Designing a minibinder against TssD

The target is the type VI secretion system tube protein TssD from Aquimarina.

Target sequence: MIQGTLDLDGESIKVVNYHYLITQGTDHNGMVHSSPVAGKITVSLEVTKAQDTMLNDWALSRTATKKGELHIMDSKGMQVRKKIGFDFGYCVRYEDSMETEGTSQNIVRIVISCGQVGFGDAAKHENNWPQVRQN

Starting binder sequence: DDDDRRDYEDLRDRFDRRLARLRRRDPGLGPDLDQFEDILLELVDEAGDNEEALRALYEWAFDVLDFRFDQ

This is the structural model for those sequences.
């Protein structure tokens, strides 16, 4: 089941599962992010071979950082419900999941440790996160 | 606790010592560590007086050192 997309290096990668932990200053439940906050994003991705190669190269590089954006879909899969943007992301874990009965899906699970992370509100005509750019 | 500032300063000091030790142990990492430190310091400058953001940045910096450089 696809829950959204991860935009990364010009690729839009199908997101099967996600989890993130982001801490904002004094307002831990703040809907507004006025400054960057470091965090971690864990995603399970349904990847093409090219996307898998890119992610593997990222995970093996000591110094590669990436900017990206996670788009979470509503329950109907029709609209983006939430956006999470990040920059200075290091891929600190890469796991290939091949344990499935007969699905030909290539599922990769990664952990991104991000120096910058912020939320966006897809319902507004403007976004409030600092520097994350979608292509 | 008045001490989010002190907690951040403790983390910064520990990070600086860890970074110095790593540079001495692995001189070949110097350029890569310089690049990372440049990124970190720019983000620290952007965080300004936001002590929780500063703390999160150094926690992130320790993660990066642990998972990317200290192997």
């Amino acid at each position: 089941m696809i829950q959204g997309t991860l935009d990364l290096d010009g690729e839009s990668i199908k997101v099967v599962n996600y989890h993130y932990l982001i801490t904002q200053g004094t307002d831990h439940n703040g809907m507004v992010h006025s400054s960057p906050v470091a965090g971690k994003i864990t995603v399970s991705l349904e990847v093409t071979k090219a996307q898998d190669t890119m992610l593997n190269d990222w995970a093996l590089s000591r110094t590669a950082t990436k900017k990206g954006e996670l788009h979470i879909m509503d329950s109907k899969g029709m609209q983006v419900r939430k956006k999470i943007g990040f920059d200075f992301g290091y891929c600190v874990r890469y796991e290939d999941s091949m344990e499935t009965e007969g699905t030909s899906q290539n599922i990769v699970r990664i952990v991104i440790s991000c120096g910058q992370v912020g939320f966006g509100d897809a319902a507004k005509h403007e976004n409030n996160w600092p520097q994350v750019r979608q292509n | 606790d008045d001490d989010d500032r002190r907690d951040y300063e403790d983390l910064r000091d520990r990070f600086d010592r860890r970074l110095a030790r790593l540079r001495r142990r692995d001189p070949g990492l110097g350029p890569d560590l310089d690049q990372f430190e440049d990124i970190l310091l720019e983000l620290v400058d952007e965080a300004g007086d936001n002590e929780e953001a500063l703390r999160a940045l150094y926690e992130w910096a320790f993660d990066v050192l642990d998972f990317r450089f200290d192997q």

All structures and changes in binding described here are computed, not measured.

1. Binder L29 rests against target R62, and binder D63 forms a salt bridge with target K40. What do L29I and D63P together do to affinity?

Prediction: They lower it. The variant has no reliable placement on the target. Proline removes the charge that paired with K40 and may distort the binder's third helix, though L29I could also contribute. The starting design remains the current lead.

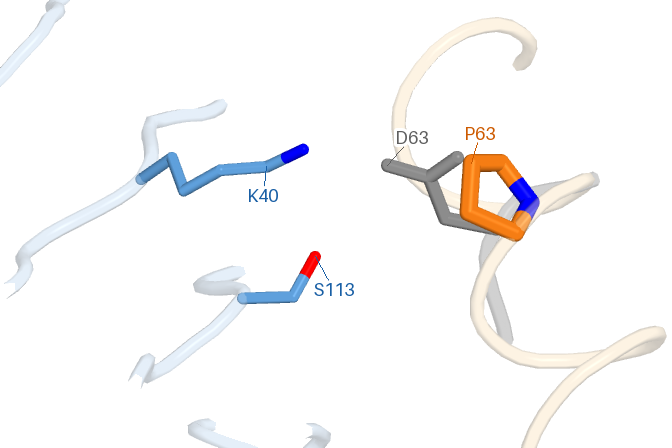
Close-up of D63P with target K40 and S113, showing the old side chain in gray, the new one in orange and target residues in blue. Throughout, dashed lines are the polar contacts of just the one model drawn; the text counts only contacts that most of the models share.

2. Binder L29, in the second helix, lies against target R62. How would you characterise the effect of L29Q alone?

Prediction: Unfavourable; binding suffers, and the model cannot settle on a bound arrangement. Leucine probably covers the hydrocarbon part of the arginine side chain better than polar glutamine can. The mutation is dropped.

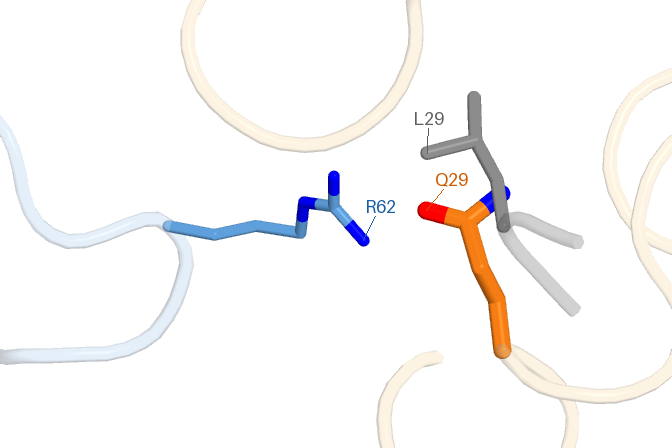
Close-up of L29Q with target R62.

3. Binder W60, in the third helix, contacts target A38, F88, Y90, S113, C114 and G115 and hydrogen bonds to the S113 backbone. Is W60G affinity-enhancing, affinity-reducing or neutral?

Prediction: Affinity-reducing, with no dependable complex. The small residues in this patch of target strands leave room for a large ring, and glycine presumably leaves that space empty while also weakening the helix. W60 stays.

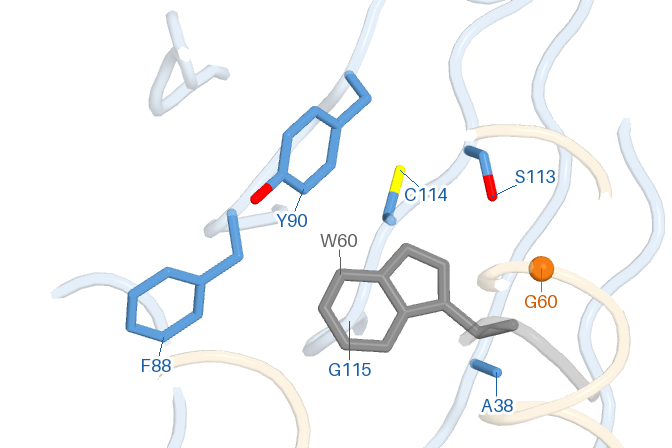
Close-up of W60G with target A38, F88, Y90, S113, C114 and G115.

4. Binder L29 meets target R62, while binder I39 sits against target F88. What would you expect L29D with I39V to do to binding strength?

Prediction: Probably weaken it. The binder's position becomes uncertain. Aspartate might seem a natural partner for arginine, but it gives up leucine's nonpolar surface, and valine offers F88 one carbon fewer. Either loss could be responsible, and neither mutation is kept.

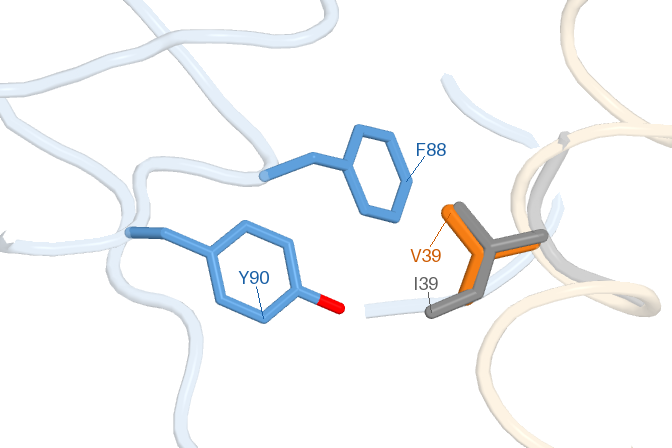
Close-up of I39V with target F88 and Y90.

5. Binder D32 makes a salt bridge with target R62 and touches T63. Binder L43 fits against target F88, G115 and Q116. In the model, do D32N and L43I tighten or loosen the complex?

Prediction: They loosen it greatly, leaving no trustworthy pose. Both look conservative, yet asparagine lacks the charge for a salt bridge, and isoleucine branches closer to the backbone, which may spoil the fit. Their effects cannot be separated, and both are discarded.

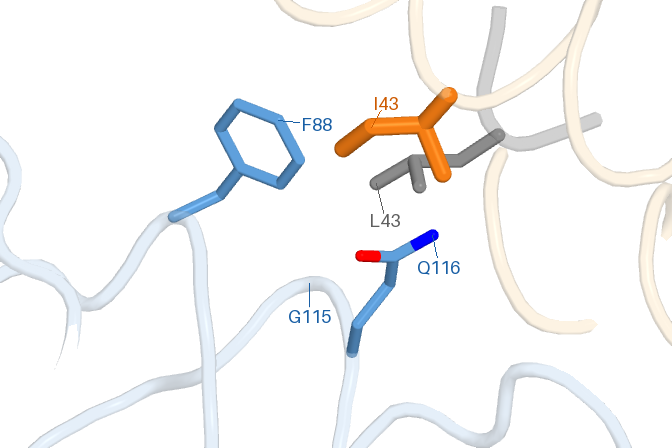
Close-up of L43I with target F88, G115 and Q116.

6. Binder E42 has no consistent contact with the target, and binder V64 touches target Y90. Might the variant with E42M and V64I bind more poorly?

Prediction: No; it should bind better. M42 reaches target F88, I64 keeps the Y90 contact, and binder W60 gains another hydrogen bond to target S113. Methionine plausibly extends the nonpolar cover that binder I39 and L43 give F88, although this trial alone cannot divide the credit. The variant becomes the current lead.

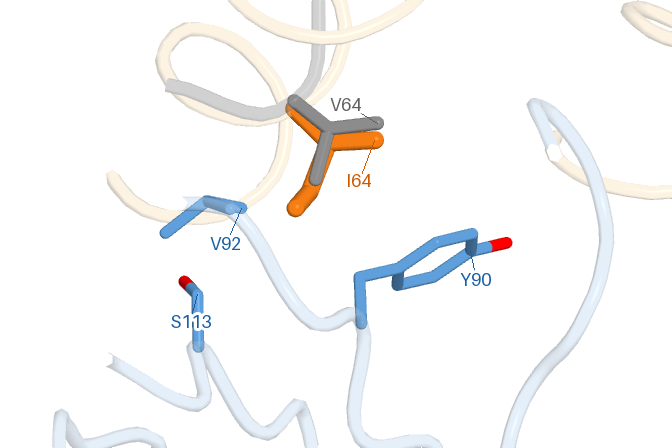
Close-up of V64I with target Y90, V92 and S113.

7. Binder E46 hydrogen bonds to target Q116, and binder A56 lies against target Q24. What do E46V and A56K do to affinity?

Prediction: They lower it sharply, and no convincing complex forms. Valine cannot make the bond to Q116, and lysine may be too long for the space alanine occupies. Either could explain the result. The current lead stands.

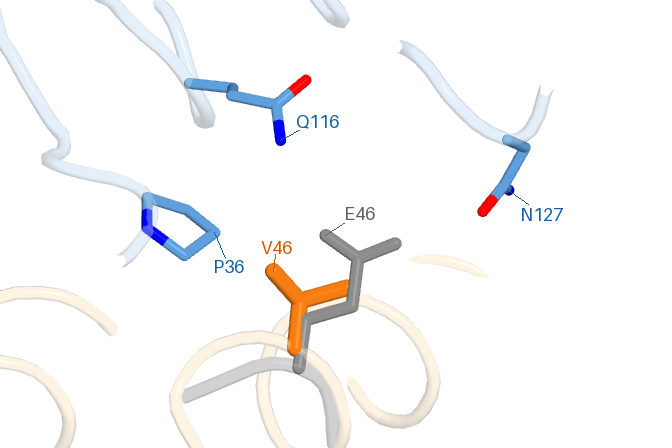
Close-up of E46V, with the variant laid onto the earlier design's pose, showing target P36, Q116 and N127.

8. Binder L43 contacts target F88, G115 and Q116, and binder E46 hydrogen bonds to that same Q116. How would you characterise the effect of L43M with E46L?

Prediction: Strongly unfavourable; the binder has no well-defined place on the target. As in trial 7, a nonpolar residue replaces a hydrogen-bonding one at position 46, which suggests that Q116 needs its polar partner. Losing leucine's shape at 43 may matter too. Both mutations are rejected.

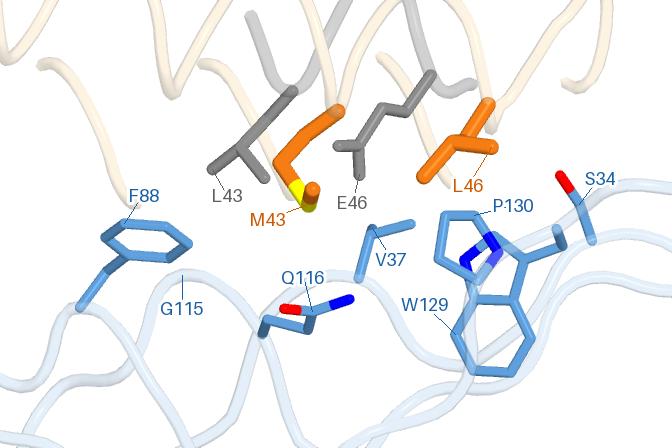
Close-up of L43M and E46L with target S34, V37, F88, G115, Q116, W129 and P130.

9. Binder A53 only grazes target Q24 and P36. Binder R68 hydrogen bonds to the target backbone at A59, S61 and C91. Is the variant with A53L and R68E affinity-enhancing, affinity-reducing or neutral?

Prediction: Strongly affinity-reducing, without a credible bound structure. Glutamate would bring a negative charge toward backbone carbonyl oxygens, which probably repel it. The added bulk at 53 may share the blame. Neither mutation is carried forward.

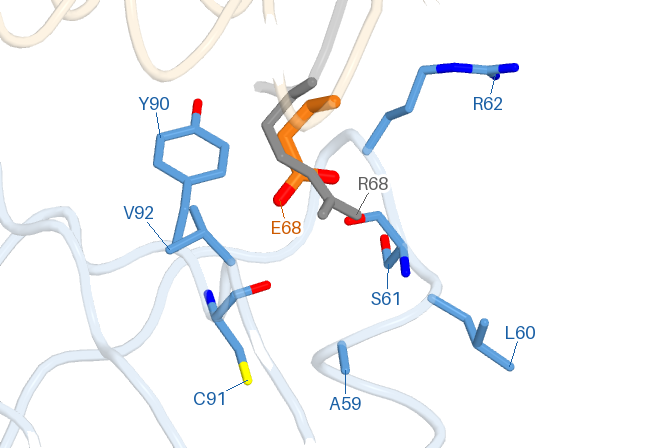
Close-up of R68E with target A59, L60, S61, R62, Y90, C91 and V92.

10. Binder L57, in the third helix, makes only faint contact with target G115. What would you expect L57M to do to binding strength?

Prediction: Probably weaken it. M57 reaches target P36 and A38, but binder L43 and E46 both lose their hold on target Q116. The methionine seems to win its new contacts by disturbing more valuable ones nearby. L57 stays.

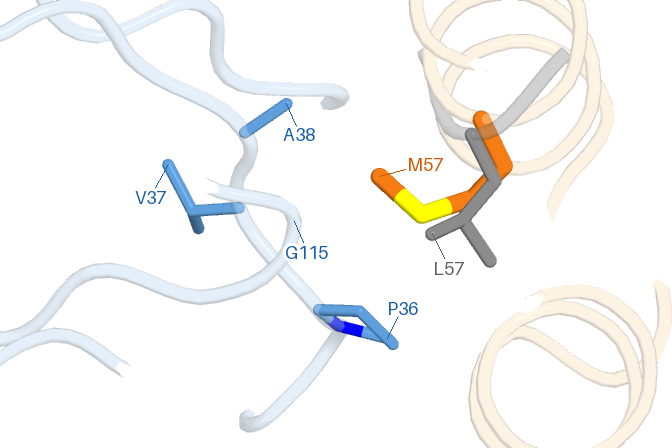
Close-up of L57M with target P36, V37, A38 and G115.

11. Binder E52 just brushes target Q24. In the model, does E52L tighten or loosen the complex?

Prediction: Neither; the modelled binding is about the same. L52 is just as marginal a neighbour of Q24, and a new contact between binder A56 and target T23 brings no clear benefit. Position 52 probably lies too near the rim for this swap to matter. The current lead is unchanged.

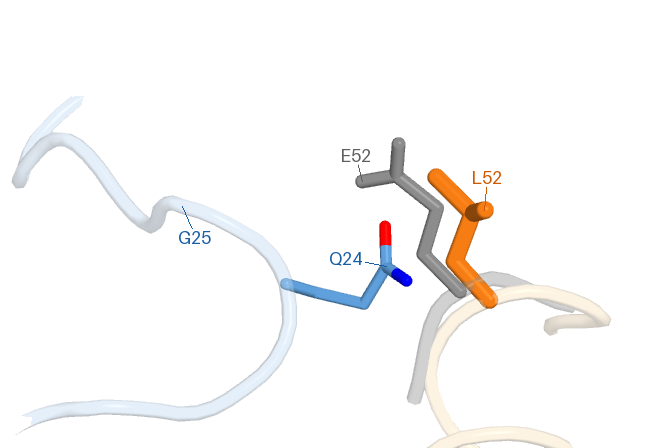
Close-up of E52L with target Q24 and G25.

12. Binder F36, in the second helix, leans on target Y90. Might the F36W variant bind more poorly?

Prediction: Yes, poorer binding is expected. W36 still contacts Y90 but finds no new partner, and binder W60 loses a hydrogen bond to target S113. The larger ring may fit less comfortably, though the contacts do not clearly explain the decline. F36 is retained.

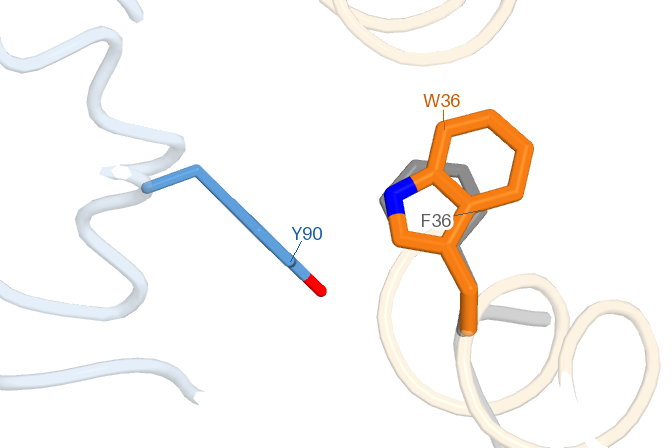
Close-up of F36W with target Y90.

13. Binder E52 lightly touches target Q24, and binder A53 lightly touches Q24 and P36. What do E52R and A53M do to affinity?

Prediction: They lower it. R52 only skims target D27, forming no salt bridge, while M53 settles against target V37. These contacts offer no obvious cause. Both variants with a larger residue at 53 fare worse, hinting at limited room, but each carries a second mutation. The pair is dropped.

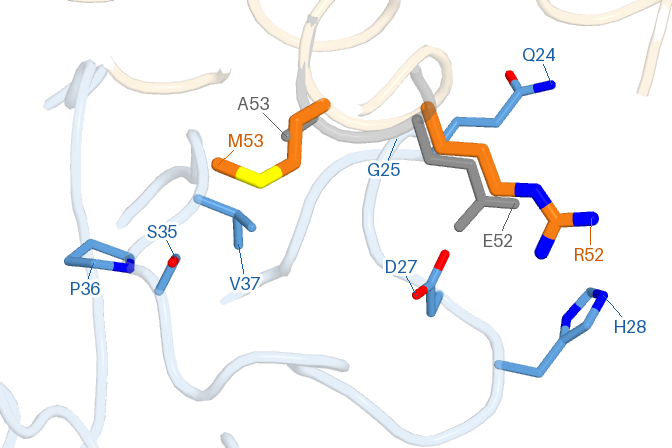
Close-up of A53M and E52R with target Q24, G25, D27, H28, S35, P36 and V37.

14. Binder F36 and I64 contact target Y90 from different helices. How would you characterise the effect of F36Y with I64M?

Prediction: Strongly unfavourable. Both new residues still touch Y90, and M64 also reaches target V92. However, binder D32 loses its close packing with target R62, and binder E46 loses its hydrogen bond to target Q116. Longer side chains around Y90 may shift the second helix enough to disturb both places. Neither mutation is kept.

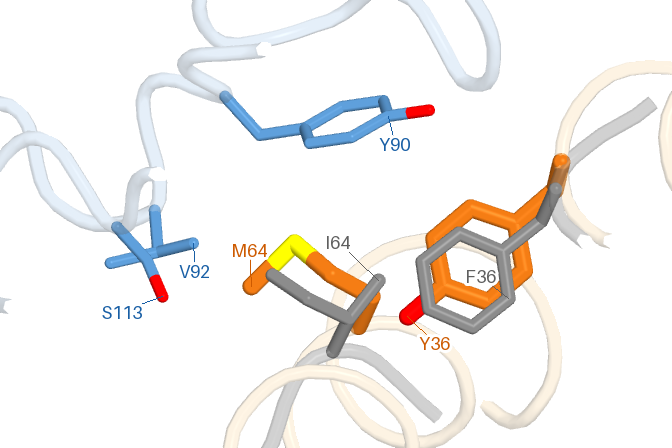
Close-up of I64M and F36Y with target Y90, V92 and S113.

15. Binder I64 rests on target Y90, and I64V restores the starting residue while leaving M42 in place. Is this variant affinity-enhancing, affinity-reducing or neutral?

Prediction: Roughly neutral. V64 maintains the Y90 contact, and binder D63 gains a hydrogen bond to target S113 as binder W60 loses one. Since valine serves about as well as isoleucine, the gain in trial 6 probably comes mainly from E42M. The current lead keeps I64.

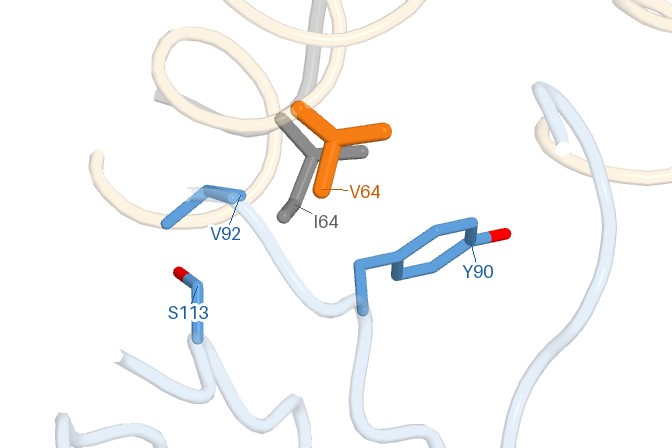
Close-up of I64V with target Y90, V92 and S113.

16. In the current lead, binder W60 covers target A38, Y90, S113, C114 and G115 and hydrogen bonds to the side chain and backbone of S113. What would you expect W60Y to do to binding strength?

Prediction: Probably little or nothing. Y60 covers the same residues and hydrogen bonds to the target backbone at F88, while binder D63 picks up a bond to S113. Set beside W60G, this suggests that the site needs a large aromatic side chain and accepts either of these two. W60 remains.

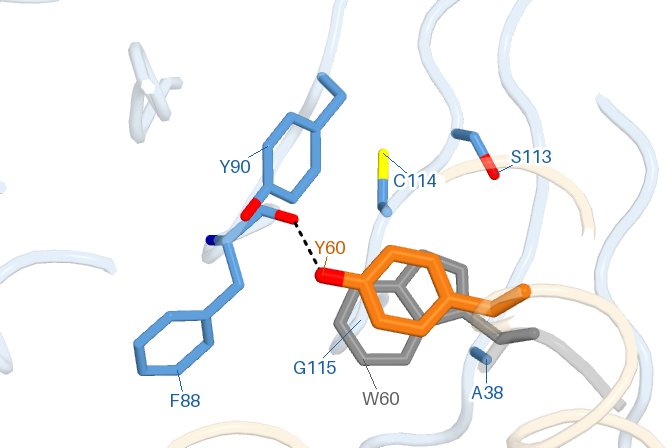
Close-up of W60Y with target A38, F88, Y90, S113, C114 and G115.

17. Binder R68, near the end of the third helix, hydrogen bonds to the target backbone at A59, S61 and C91. In the model, does R68W tighten or loosen the complex?

Prediction: It tightens the complex. W68 gives up those bonds, makes one to the backbone of target R62, and lies against R62, T63 and Y90. Binder D32 trades its salt bridge with R62 for a hydrogen bond to T63. Binder F67 replaces F69 against R62, and binder W60 regains contact with target F88. The broad ring's packing apparently outweighs the lost polar interactions, so positive charge is not essential here. This variant becomes the current lead.

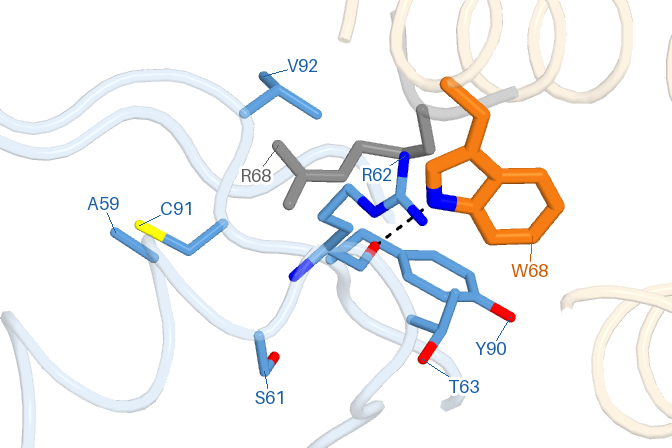
Close-up of R68W with target A59, S61, R62, T63, Y90, C91 and V92.

18. Binder W68 sits against target R62, T63 and Y90 and hydrogen bonds to the R62 backbone. Might the W68K variant bind more poorly?

Prediction: No; it should bind better. K68 restores the hydrogen bonds to the target backbone at A59, S61 and C91, bonds to R62 through its own backbone, and still contacts R62 and Y90. Binder D32 recovers its salt bridge with R62 in place of the bond to T63. Binder Q35 now meets T63, while binder F67 and Q71 leave R62. Lysine seems to combine an amine suited to the carbonyls with useful nonpolar contact along its chain, though the contacts do not fully explain its advantage over arginine. K68 is kept.

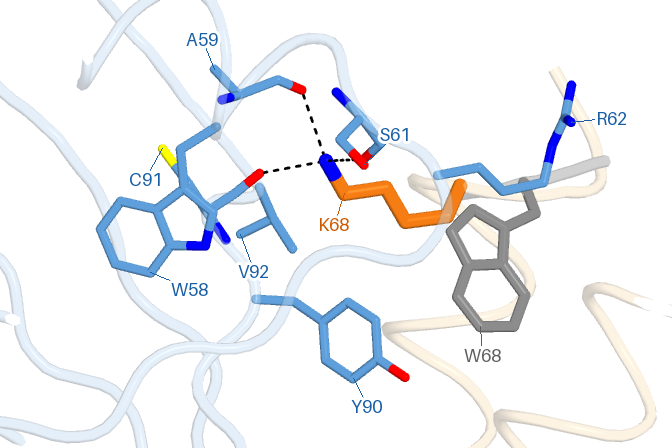
Close-up of W68K with target W58, A59, S61, R62, Y90, C91 and V92.

The best design overall differs from the start by E42M, V64I and R68K. It is predicted to bind far better than the starting design, with a confidently modelled interface.

Final binder sequence: DDDDRRDYEDLRDRFDRRLARLRRRDPGLGPDLDQFEDILLMLVDEAGDNEEALRALYEWAFDILDFKFDQ

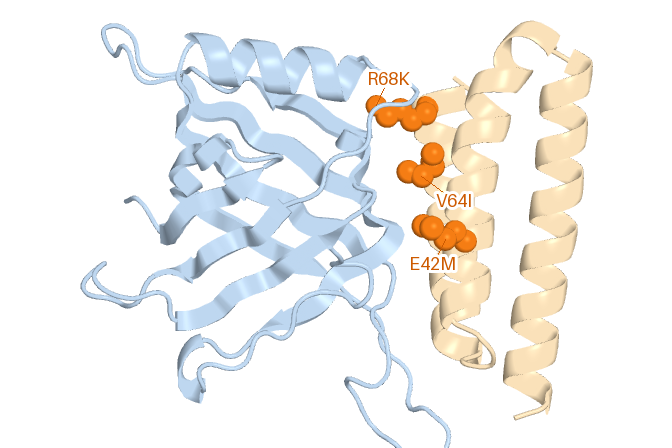
The whole final complex, with the target in pale blue, the binder in pale orange and the side chains that differ from the start as orange spheres.

The predictions favor a nonpolar centre over the target's strands. Binder position 60 needs a large aromatic residue, tryptophan or tyrosine, to cover target A38 and S113 to G115. Target F88 is well served by binder I39, M42 and L43, and target Y90 by binder F36 together with isoleucine or valine at 64.

Around that centre, the predictions favor specific partners. At binder position 68, lysine does best, reaching the target backbone at A59, S61 and C91, followed by tryptophan and then arginine. Target R62 suits a nonpolar leucine at binder position 29 and an aspartate at 32. Binder E46 pairs with target Q116, and binder D63 with target K40. The evidence for keeping D32, I39, L43, E46 and D63 is less direct, since none is mutated alone.

The predictions argue against glutamine at binder position 29, tryptophan at 36, methionine at 57 and glycine at 60. Paired mutations also cast doubt on nonpolar residues at 46, added bulk at 53 or 56, proline at 63 and negative charge at 68. Extra contacts do not ensure better predicted binding, especially when they come at the cost of the hold on target Q116.